# Fitting a helical minibinder to a DUF1127 protein

An exposed hydrophobic side chain is best covered by another hydrocarbon surface, while an arginine or lysine needs water or a polar partner. The site on this target, a DUF1127 domain-containing protein from Marinobacter, interleaved both kinds of residue. The chemical problem for a 75-residue minibinder was to cover the greasy patches without stranding the charges between them.

Target sequence, possibly one domain of the protein: MRETNNFRGPYVKPDSVRFPVEPRVLMPAMPPLKLMAIFEFWGKVVARRHHFRRLFLPLLNESDDLLDDIGYRKEEILWALRLPLKVDALRALEACRKERMQRQKE

Starting binder: DDDDEEKEKKIRMMMKLWDMVEKIMAKKLMKQIKKVLKEEDDDEEKIEKIENLFNGFMNIEDKLQEIFAELLKKN

A model of the two together, with the target as the first chain:
Amino acid sequence: MRETNNFRGPYVKPDSVRFPVEPRVLMPAMPPLKLMAIFEFWGKVVARRHHFRRLFLPLLNESDDLLDDIGYRKEEILWALRLPLKVDALRALEACRKERMQRQKE
Amino acid sequence: DDDDEEKEKKIRMMMKLWDMVEKIMAKKLMKQIKKVLKEEDDDEEKIEKIENLFNGFMNIEDKLQEIFAELLKKN
């Protein structure tokens, strides 16, 4: 039986929108806080992933030797690029790296 | 070397394509959000529908990321 060779990294919990706790001061003229939380969450999640792509996509063009020197693997970067948008890809990639280095010590 | 430049060119083209598709998707999302804000009177319905629109956008983005990652995996 042949292994499919799909890399499987550690689980990283997806982020979710957090609605603010109702303020103590009544604010009838303010925009709905829940609507603002949705926009803030969406913007943060999209910007975070766009930043991750800008940093790590160019590394796919580098040699495996260079990637090993800086502590990354091409298959890990590709795996992280496929993570749901709500998951912090950089945090997941660092968890992968940490787990791999721990296993190599044992 | 020509192979290294070819790979860099491919990655740049895919990033540009990715950006263009995302801009098209963002325009559609904004149009849908404007419609909800204009048509719905109830704030709770606005919140629910807009949240669903963002979740739909993120699901499509997740599929796009899988497609591009598969294409990048191939030599």
């Amino acid at each position: 039986m042949r292994e499919t060779n799909n890399f499987r990294g550690p689980y990283v919990k997806p982020d979710s929108v957090r609605f603010p706790v109702e303020p103590r001061v009544l604010m009838p003229a303010m925009p709905p806080l829940k609507l603002m939380a949705i926009f803030e969450f969406w913007g943060k999640v999209v910007a975070r992933r766009h930043h991750f792509r800008r940093l790590f996509l160019p590394l796919l063009n580098e040699s495996d030797d260079l990637l090993d020197d800086i502590g990354y693997r091409k298959e890990e970067i590709l795996w992280a690029l496929r993570l749901p948008l709500k998951v912090d890809a950089l945090r997941a990639l660092e968890a992968c790296r940490k787990e791999r280095m721990q296993r190599q010590k044992e | 070397d020509d192979d290294d430049e070819e790979k860099e060119k491919k990655i740049r083209m895919m990033m540009k394509l990715w950006d263009m598709v995302e801009k098209i998707m963002a325009k559609k999302l904004m149009k849908q959000i404007k419609k909800v804000l204009k048509e719905e009177d109830d704030d709770e319905e606005k919140i629910e529908k807009i949240e669903n629109l963002f979740n739909g956008f993120m699901n499509i983005e997740d599929k796009l990321q899988e497609i591009f990652a598969e294409l990048l995996k191939k030599n």

All structures and binding effects described here were computed, and none was measured.

In the starting model, binder helix 1 ran from target L57, L60 and N61 past R53 and R54 to W42 and F39. Helix 2 covered target L35, I38, F39 and W42, then passed R49, R53 and the stretch from R82 to K86. Each design was made from, and compared with, the best one so far, called the reference. Mutations always refer to the binder.

## 1. K16->M

The K16->M variant looked like neither a better nor a worse binder than the reference in the prediction. Position 16, on helix 1, made no lasting target contact as lysine or methionine, so the added hydrocarbon apparently had nothing to cover. Some packing elsewhere lapsed, including binder I11 against target L57, without evident cost. The starting design remained the reference.

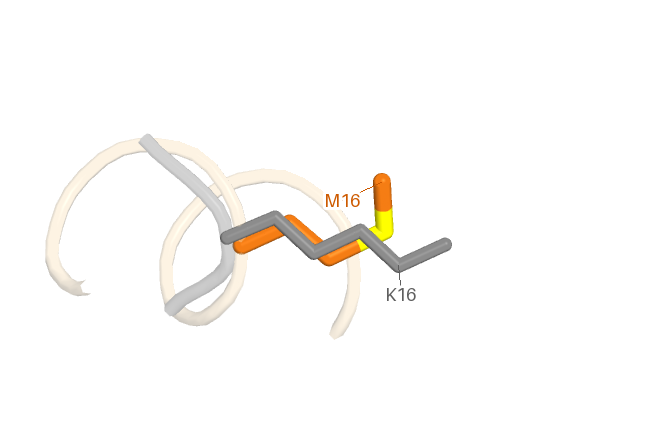
The K16->M site, with no target residue near enough to draw; close-ups show the old side chain in gray, the new one in orange and target residues in blue. Only one of the repeated predictions is pictured each time, with dashes for its possible hydrogen bonds; only those that persist from model to model count as bonds in the text.

## 2. E44->D

The E44->D change was predicted to be neutral for binding. The glutamate, on helix 2, had only grazed target K34, and the shorter aspartate made no persistent contact. So marginal an interaction was probably worth little. The mutation was not kept.

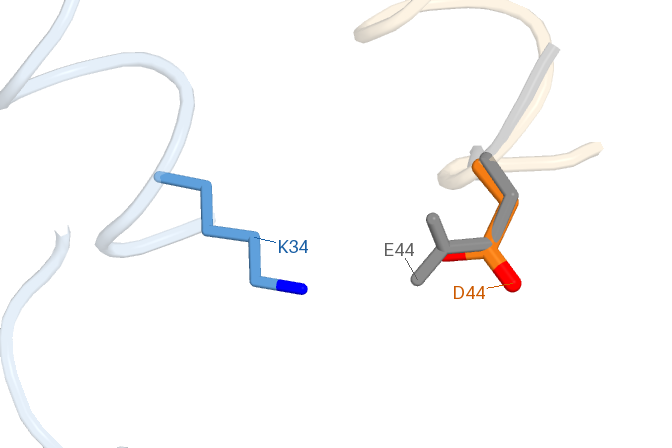
E44->D beside target K34.

## 3. M15->K and E22->D

Carrying M15->K and E22->D, the modelled complex appeared far less stable than the reference. On helix 1, M15 had packed against target R54 and L57, and E22 had formed a salt bridge with R53. The variant could not be placed reliably, so its contacts were unknown. Lysine may have brought an unwelcome positive charge toward R54, or aspartate may have fallen short of R53, but the effects could not be separated. Both were discarded.

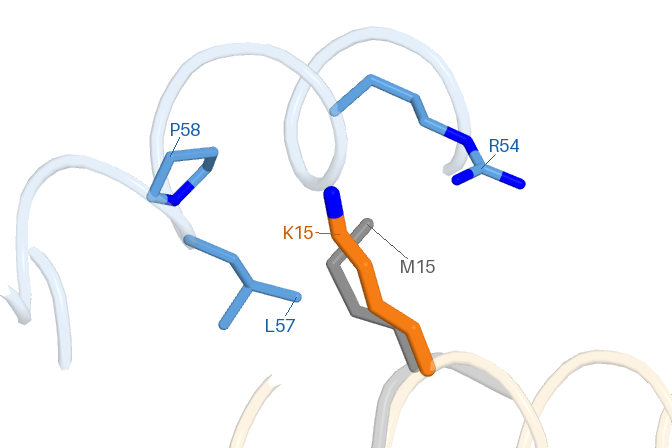
M15->K with target R54, L57 and P58, the variant laid onto the earlier design's pose.

## 4. D19->N

With D19->N, predicted affinity was essentially unaltered. The aspartate on helix 1 had formed a salt bridge with target R54, whereas the uncharged asparagine found no regular partner. That bridge therefore seemed dispensable, as ion pairs often are when water can replace them. The reference stayed as it was.

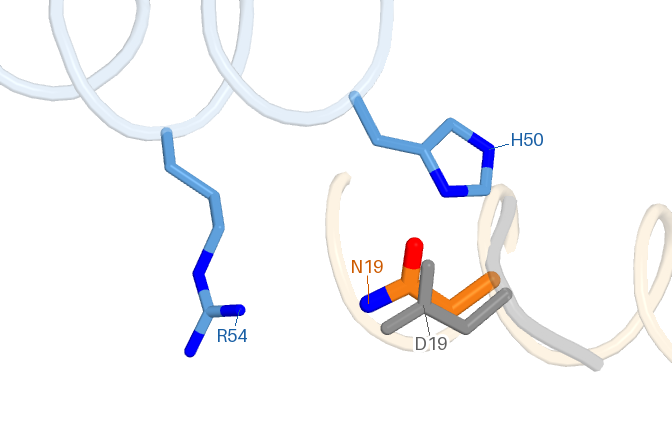
D19->N near target H50 and R54.

## 5. Q65->I

The binder was altered by Q65->I, and its predicted grip on the target was greatly loosened. From helix 2, the glutamine had packed against target R49 and hydrogen-bonded to R49, R53 and the backbone of L83. No dependable binding arrangement emerged for the variant. Isoleucine has no side-chain donor or acceptor, so it plausibly left this polar cluster unsatisfied. Q65 was retained.

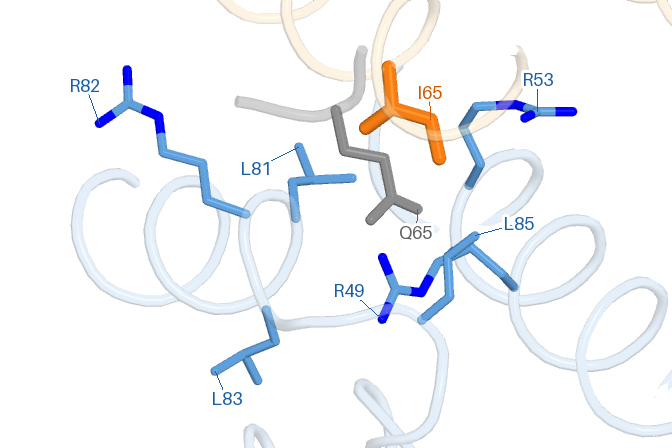
Q65->I among target R49, R53, L81, R82, L83 and L85.

## 6. E66->P

When introduced into this binder, E66->P improved predicted binding. The glutamate had only brushed target R82, whereas proline packed against it. An unfavorable approach of binder K73 to R82 also disappeared. Proline usually disturbs a helix, but here, late in helix 2, its ring may have offered a compact surface for the arginine to rest on. This design became the reference.

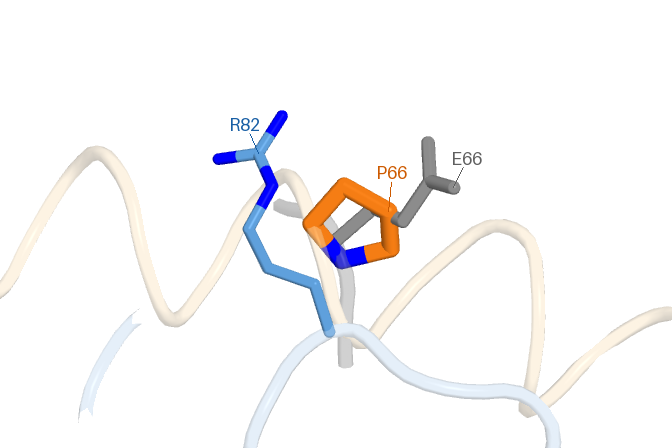
E66->P next to target R82.

## 7. E70->D

The E70->D variant looked about as good a binder as the reference in the model. Both acids formed a salt bridge from helix 2 to target R82, suggesting that the flexible arginine could accommodate either length. The mutation was not carried forward.

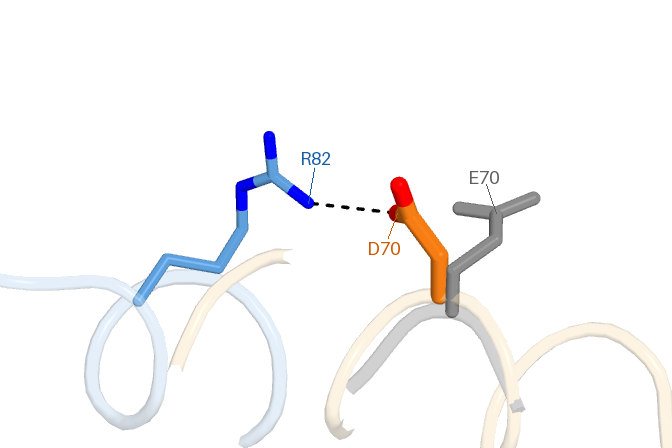
E70->D with target R82.

## 8. D19->N and L72->T

Together, D19->N and L72->T severely hurt predicted binding, leaving the binder without a trustworthy placement. D19 had paired with target R54, while L72, at the end of helix 2, had lightly touched target L57, L60, L78 and L81. Since D19->N had been neutral in design 4, suspicion fell on the small, polar threonine amid those leucines. It was never tested alone, however, and neither mutation was kept.

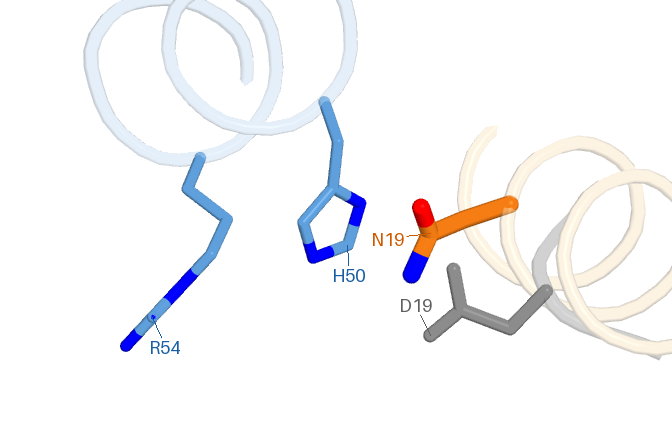
The D19->N mutation of this pair, near target H50 and R54.

## 9. I11->V

Carrying I11->V, the complex appeared much less stable than the reference in the prediction. The isoleucine on helix 1 had packed against target L60 and N61; valine met P58 and N61 instead. Helix 2 changed partners too. Binder F57 gained packing on target V46, and Q65 on R53 and L81, but D62 left P84, A69 left R82, and Q65 lost its hydrogen bond to the L83 backbone. Removing a single carbon seemed to have reseated the binder less favorably, so I11 stayed.

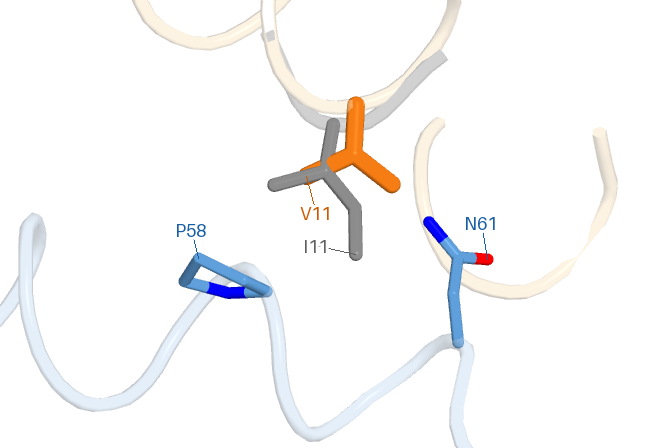
I11->V with target P58 and N61, the old binder laid onto the new pose.

## 10. D62->Y

With D62->Y, predicted affinity was badly compromised. The aspartate on helix 2 had rested against target P84 and hydrogen-bonded to the backbone of L85. The variant had no clear bound position. A short carboxylate is well suited to accepting a backbone NH, and the bulky tyrosine probably could neither reproduce that geometry nor fit against the loop. It was rejected.

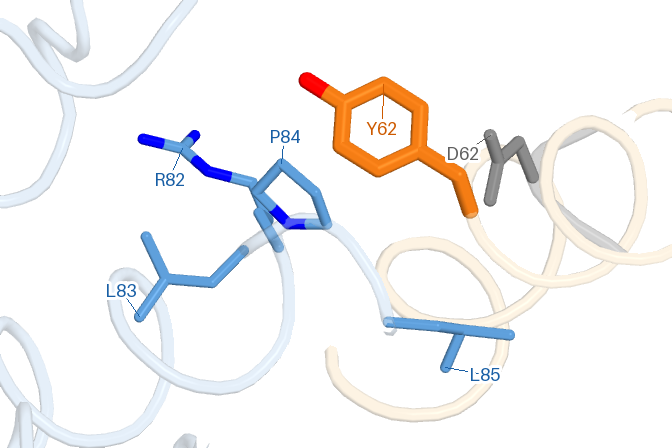
D62->Y beside target R82, L83, P84 and L85.

## 11. K46->E

The binder was altered by K46->E, and its modelled hold on the target was greatly weakened. The lysine on helix 2 had made only glancing contact with target L35, and the variant yielded no credible complex, so the contacts did not explain the loss. Reversing a charge in an already acidic stretch might have destabilized the binder itself. K46 was kept.

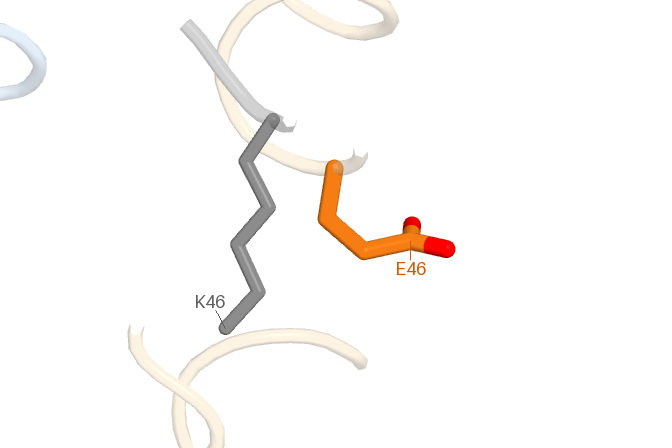
The K46->E site, with no target residue close enough to draw.

## 12. K73->A

When introduced into this binder, K73->A had no appreciable effect on predicted binding. The lysine, just beyond helix 2, had packed against target L78, which alanine scarcely reached. The salt bridges from binder D19 to target R54 and from E70 to R82 also lapsed, suggesting that none of these contacts was essential. The reference was unchanged.

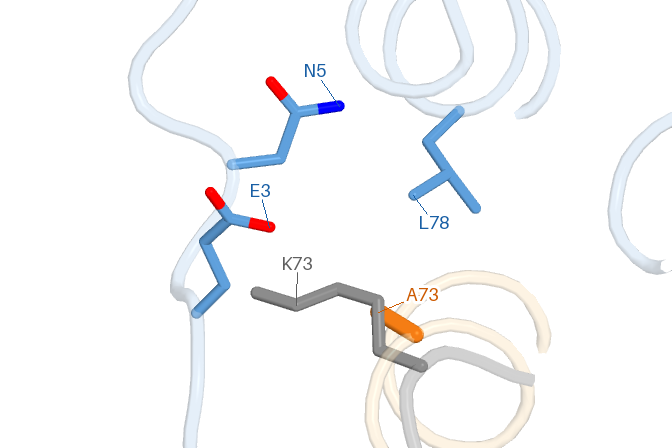
K73->A with target E3, N5 and L78.

## 13. K7->Q and N59->E

The variant with K7->Q and N59->E looked like a better binder than the reference in the model. Position 7, on helix 1, only skimmed target N61 before and after, and position 59, on helix 2, had no stable target contact in either form. Binder D19 lost its bridge to R54. Direct contacts thus did not account for the gain, although a more negative binder might have suited this basic surface. Neither mutation could be credited alone, and both entered the new reference.

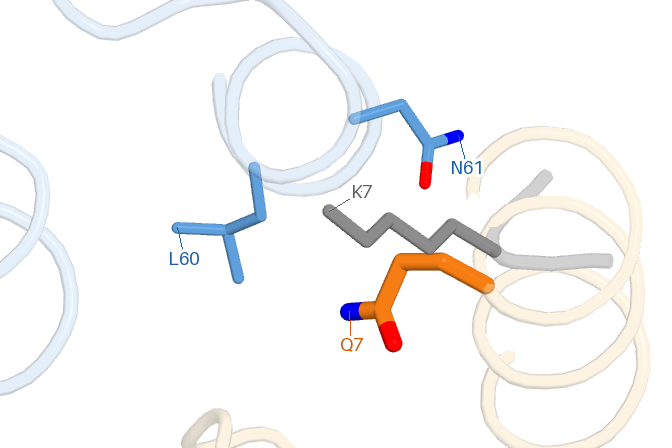
The K7->Q mutation of this pair, near target L60 and N61.

## 14. Q7->K and P66->K

The combination of Q7->K and P66->K was predicted to hurt binding. The restored lysine at 7 lost the faint contact with target N61. Lysine at 66 still packed against target R82, but lacked the backbone hydrogen bond that P66 had made to it in the reference. Binder W18 and Q65 gained packing on L57 and R53, respectively, without making up the difference. Added positive charge, especially beside R82, was a plausible cause, though the mutations were not separated. Both were dropped.

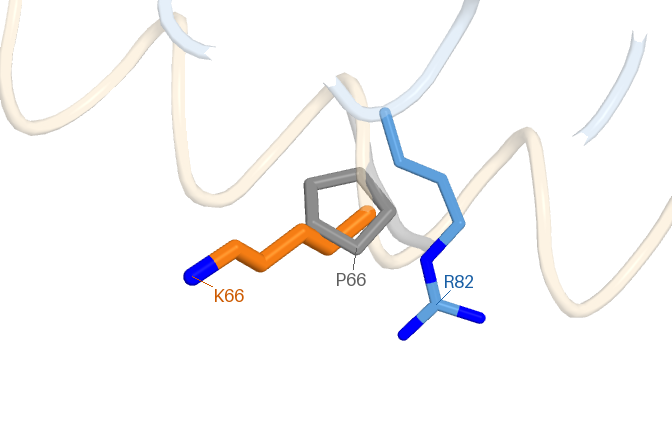
The P66->K mutation of this pair, beside target R82.

## 15. M58->A

Carrying M58->A, the computed complex appeared far more stable than the reference. The methionine on helix 2 had packed against target W42 and K86; alanine kept only W42. Meanwhile, binder W18 gained packing on target L57 and L81, and E22 on R53, although I11 left L60. The long methionine may have held the partners apart, with the helix-friendly alanine allowing a closer fit elsewhere. This design became the reference.

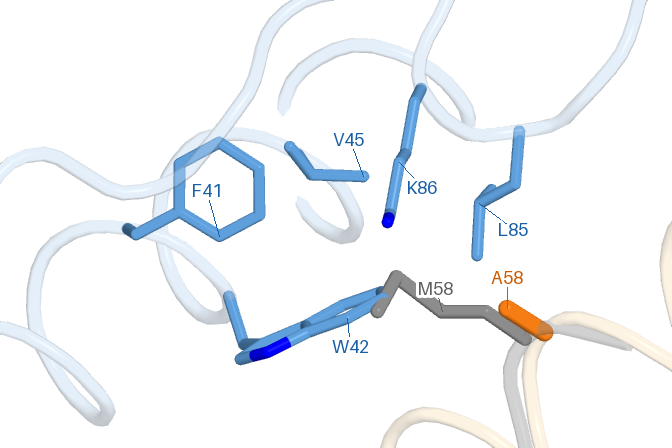
M58->A among target F41, W42, V45, L85 and K86.

## 16. P66->A

With P66->A, predicted affinity was compromised. Proline had packed against target R82, whereas alanine hardly touched it. Binder Q65 also lost its packing on R82, and I47 on I38. Alanine is the better helix former, so the result suggested that the shape of the proline ring, or the backbone geometry it imposed, mattered more here. P66 stayed.

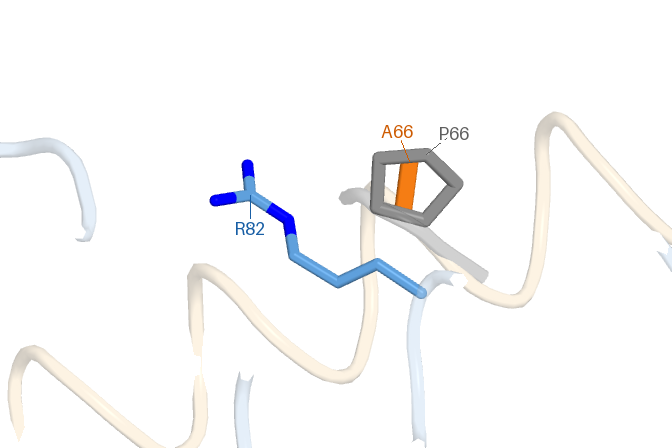
P66->A next to target R82.

## 17. E51->K

The binder was altered by E51->K, and its predicted grip stayed much as it was. Both side chains packed from helix 2 against target I38, presumably through their hydrocarbon stems, which would explain the indifference to charge. Binder I47 traded target I38 for P31, and M15 gained L60. The mutation was not adopted.

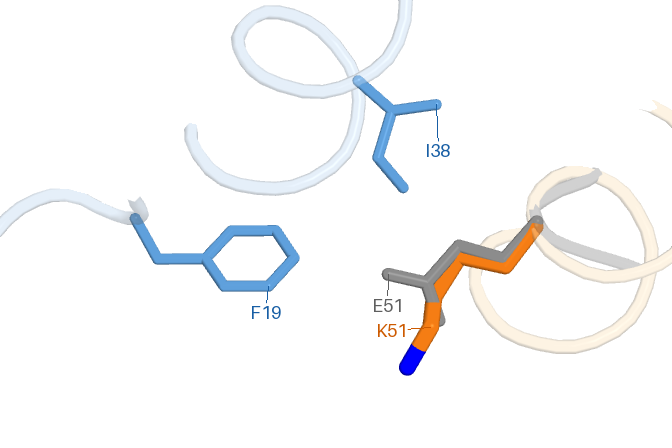
E51->K with target F19 and I38.

## What this target wants from a binder

The best design was number 15, which combined K7->Q, M58->A, N59->E and E66->P and was predicted to bind far better than the start.

Final binder: DDDDEEQEKKIRMMMKLWDMVEKIMAKKLMKQIKKVLKEEDDDEEKIEKIENLFNGFAEIEDKLQPIFAELLKKN

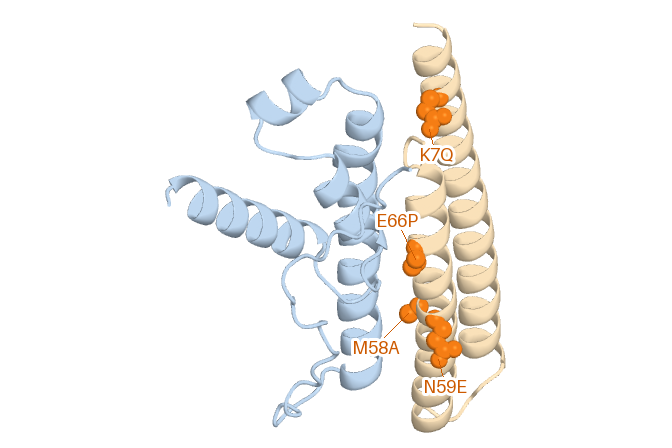
The whole final complex, with the target in pale blue, the binder in pale orange and side chains that differ from the start as orange spheres.

The predictions favored hydrophobic cover at both ends of the site. Binder I33, I47, I50 and F54 covered the patch formed by target L35, I38, F39 and W42, although these positions were never varied. Toward the other end, M15 and W18 lay on target L57 and L72 on L60, while I11, beside N61, was preferred to valine. Facing W42, position 58 did much better with a small alanine than with methionine.

Between the patches, the models favored well-placed polar groups: Q65 bonding to target R49, R53 and the L83 backbone, and D62 to the L85 backbone. Binder E22 and E61 paired with R53, though neither was tested alone. Against R82, proline was the preferred residue at 66. Positions 16, 19, 44, 51, 70 and 73 tolerated the substitutions tried.

The predictions argued against a hydrocarbon side chain at 65, a bulky ring at 62, shortening I11 and reversing the charge of K46. Less certainly, because the evidence came from paired mutations, they discouraged lysine at 7, 15 or 66, a shorter acid at 22 and a small polar residue at 72.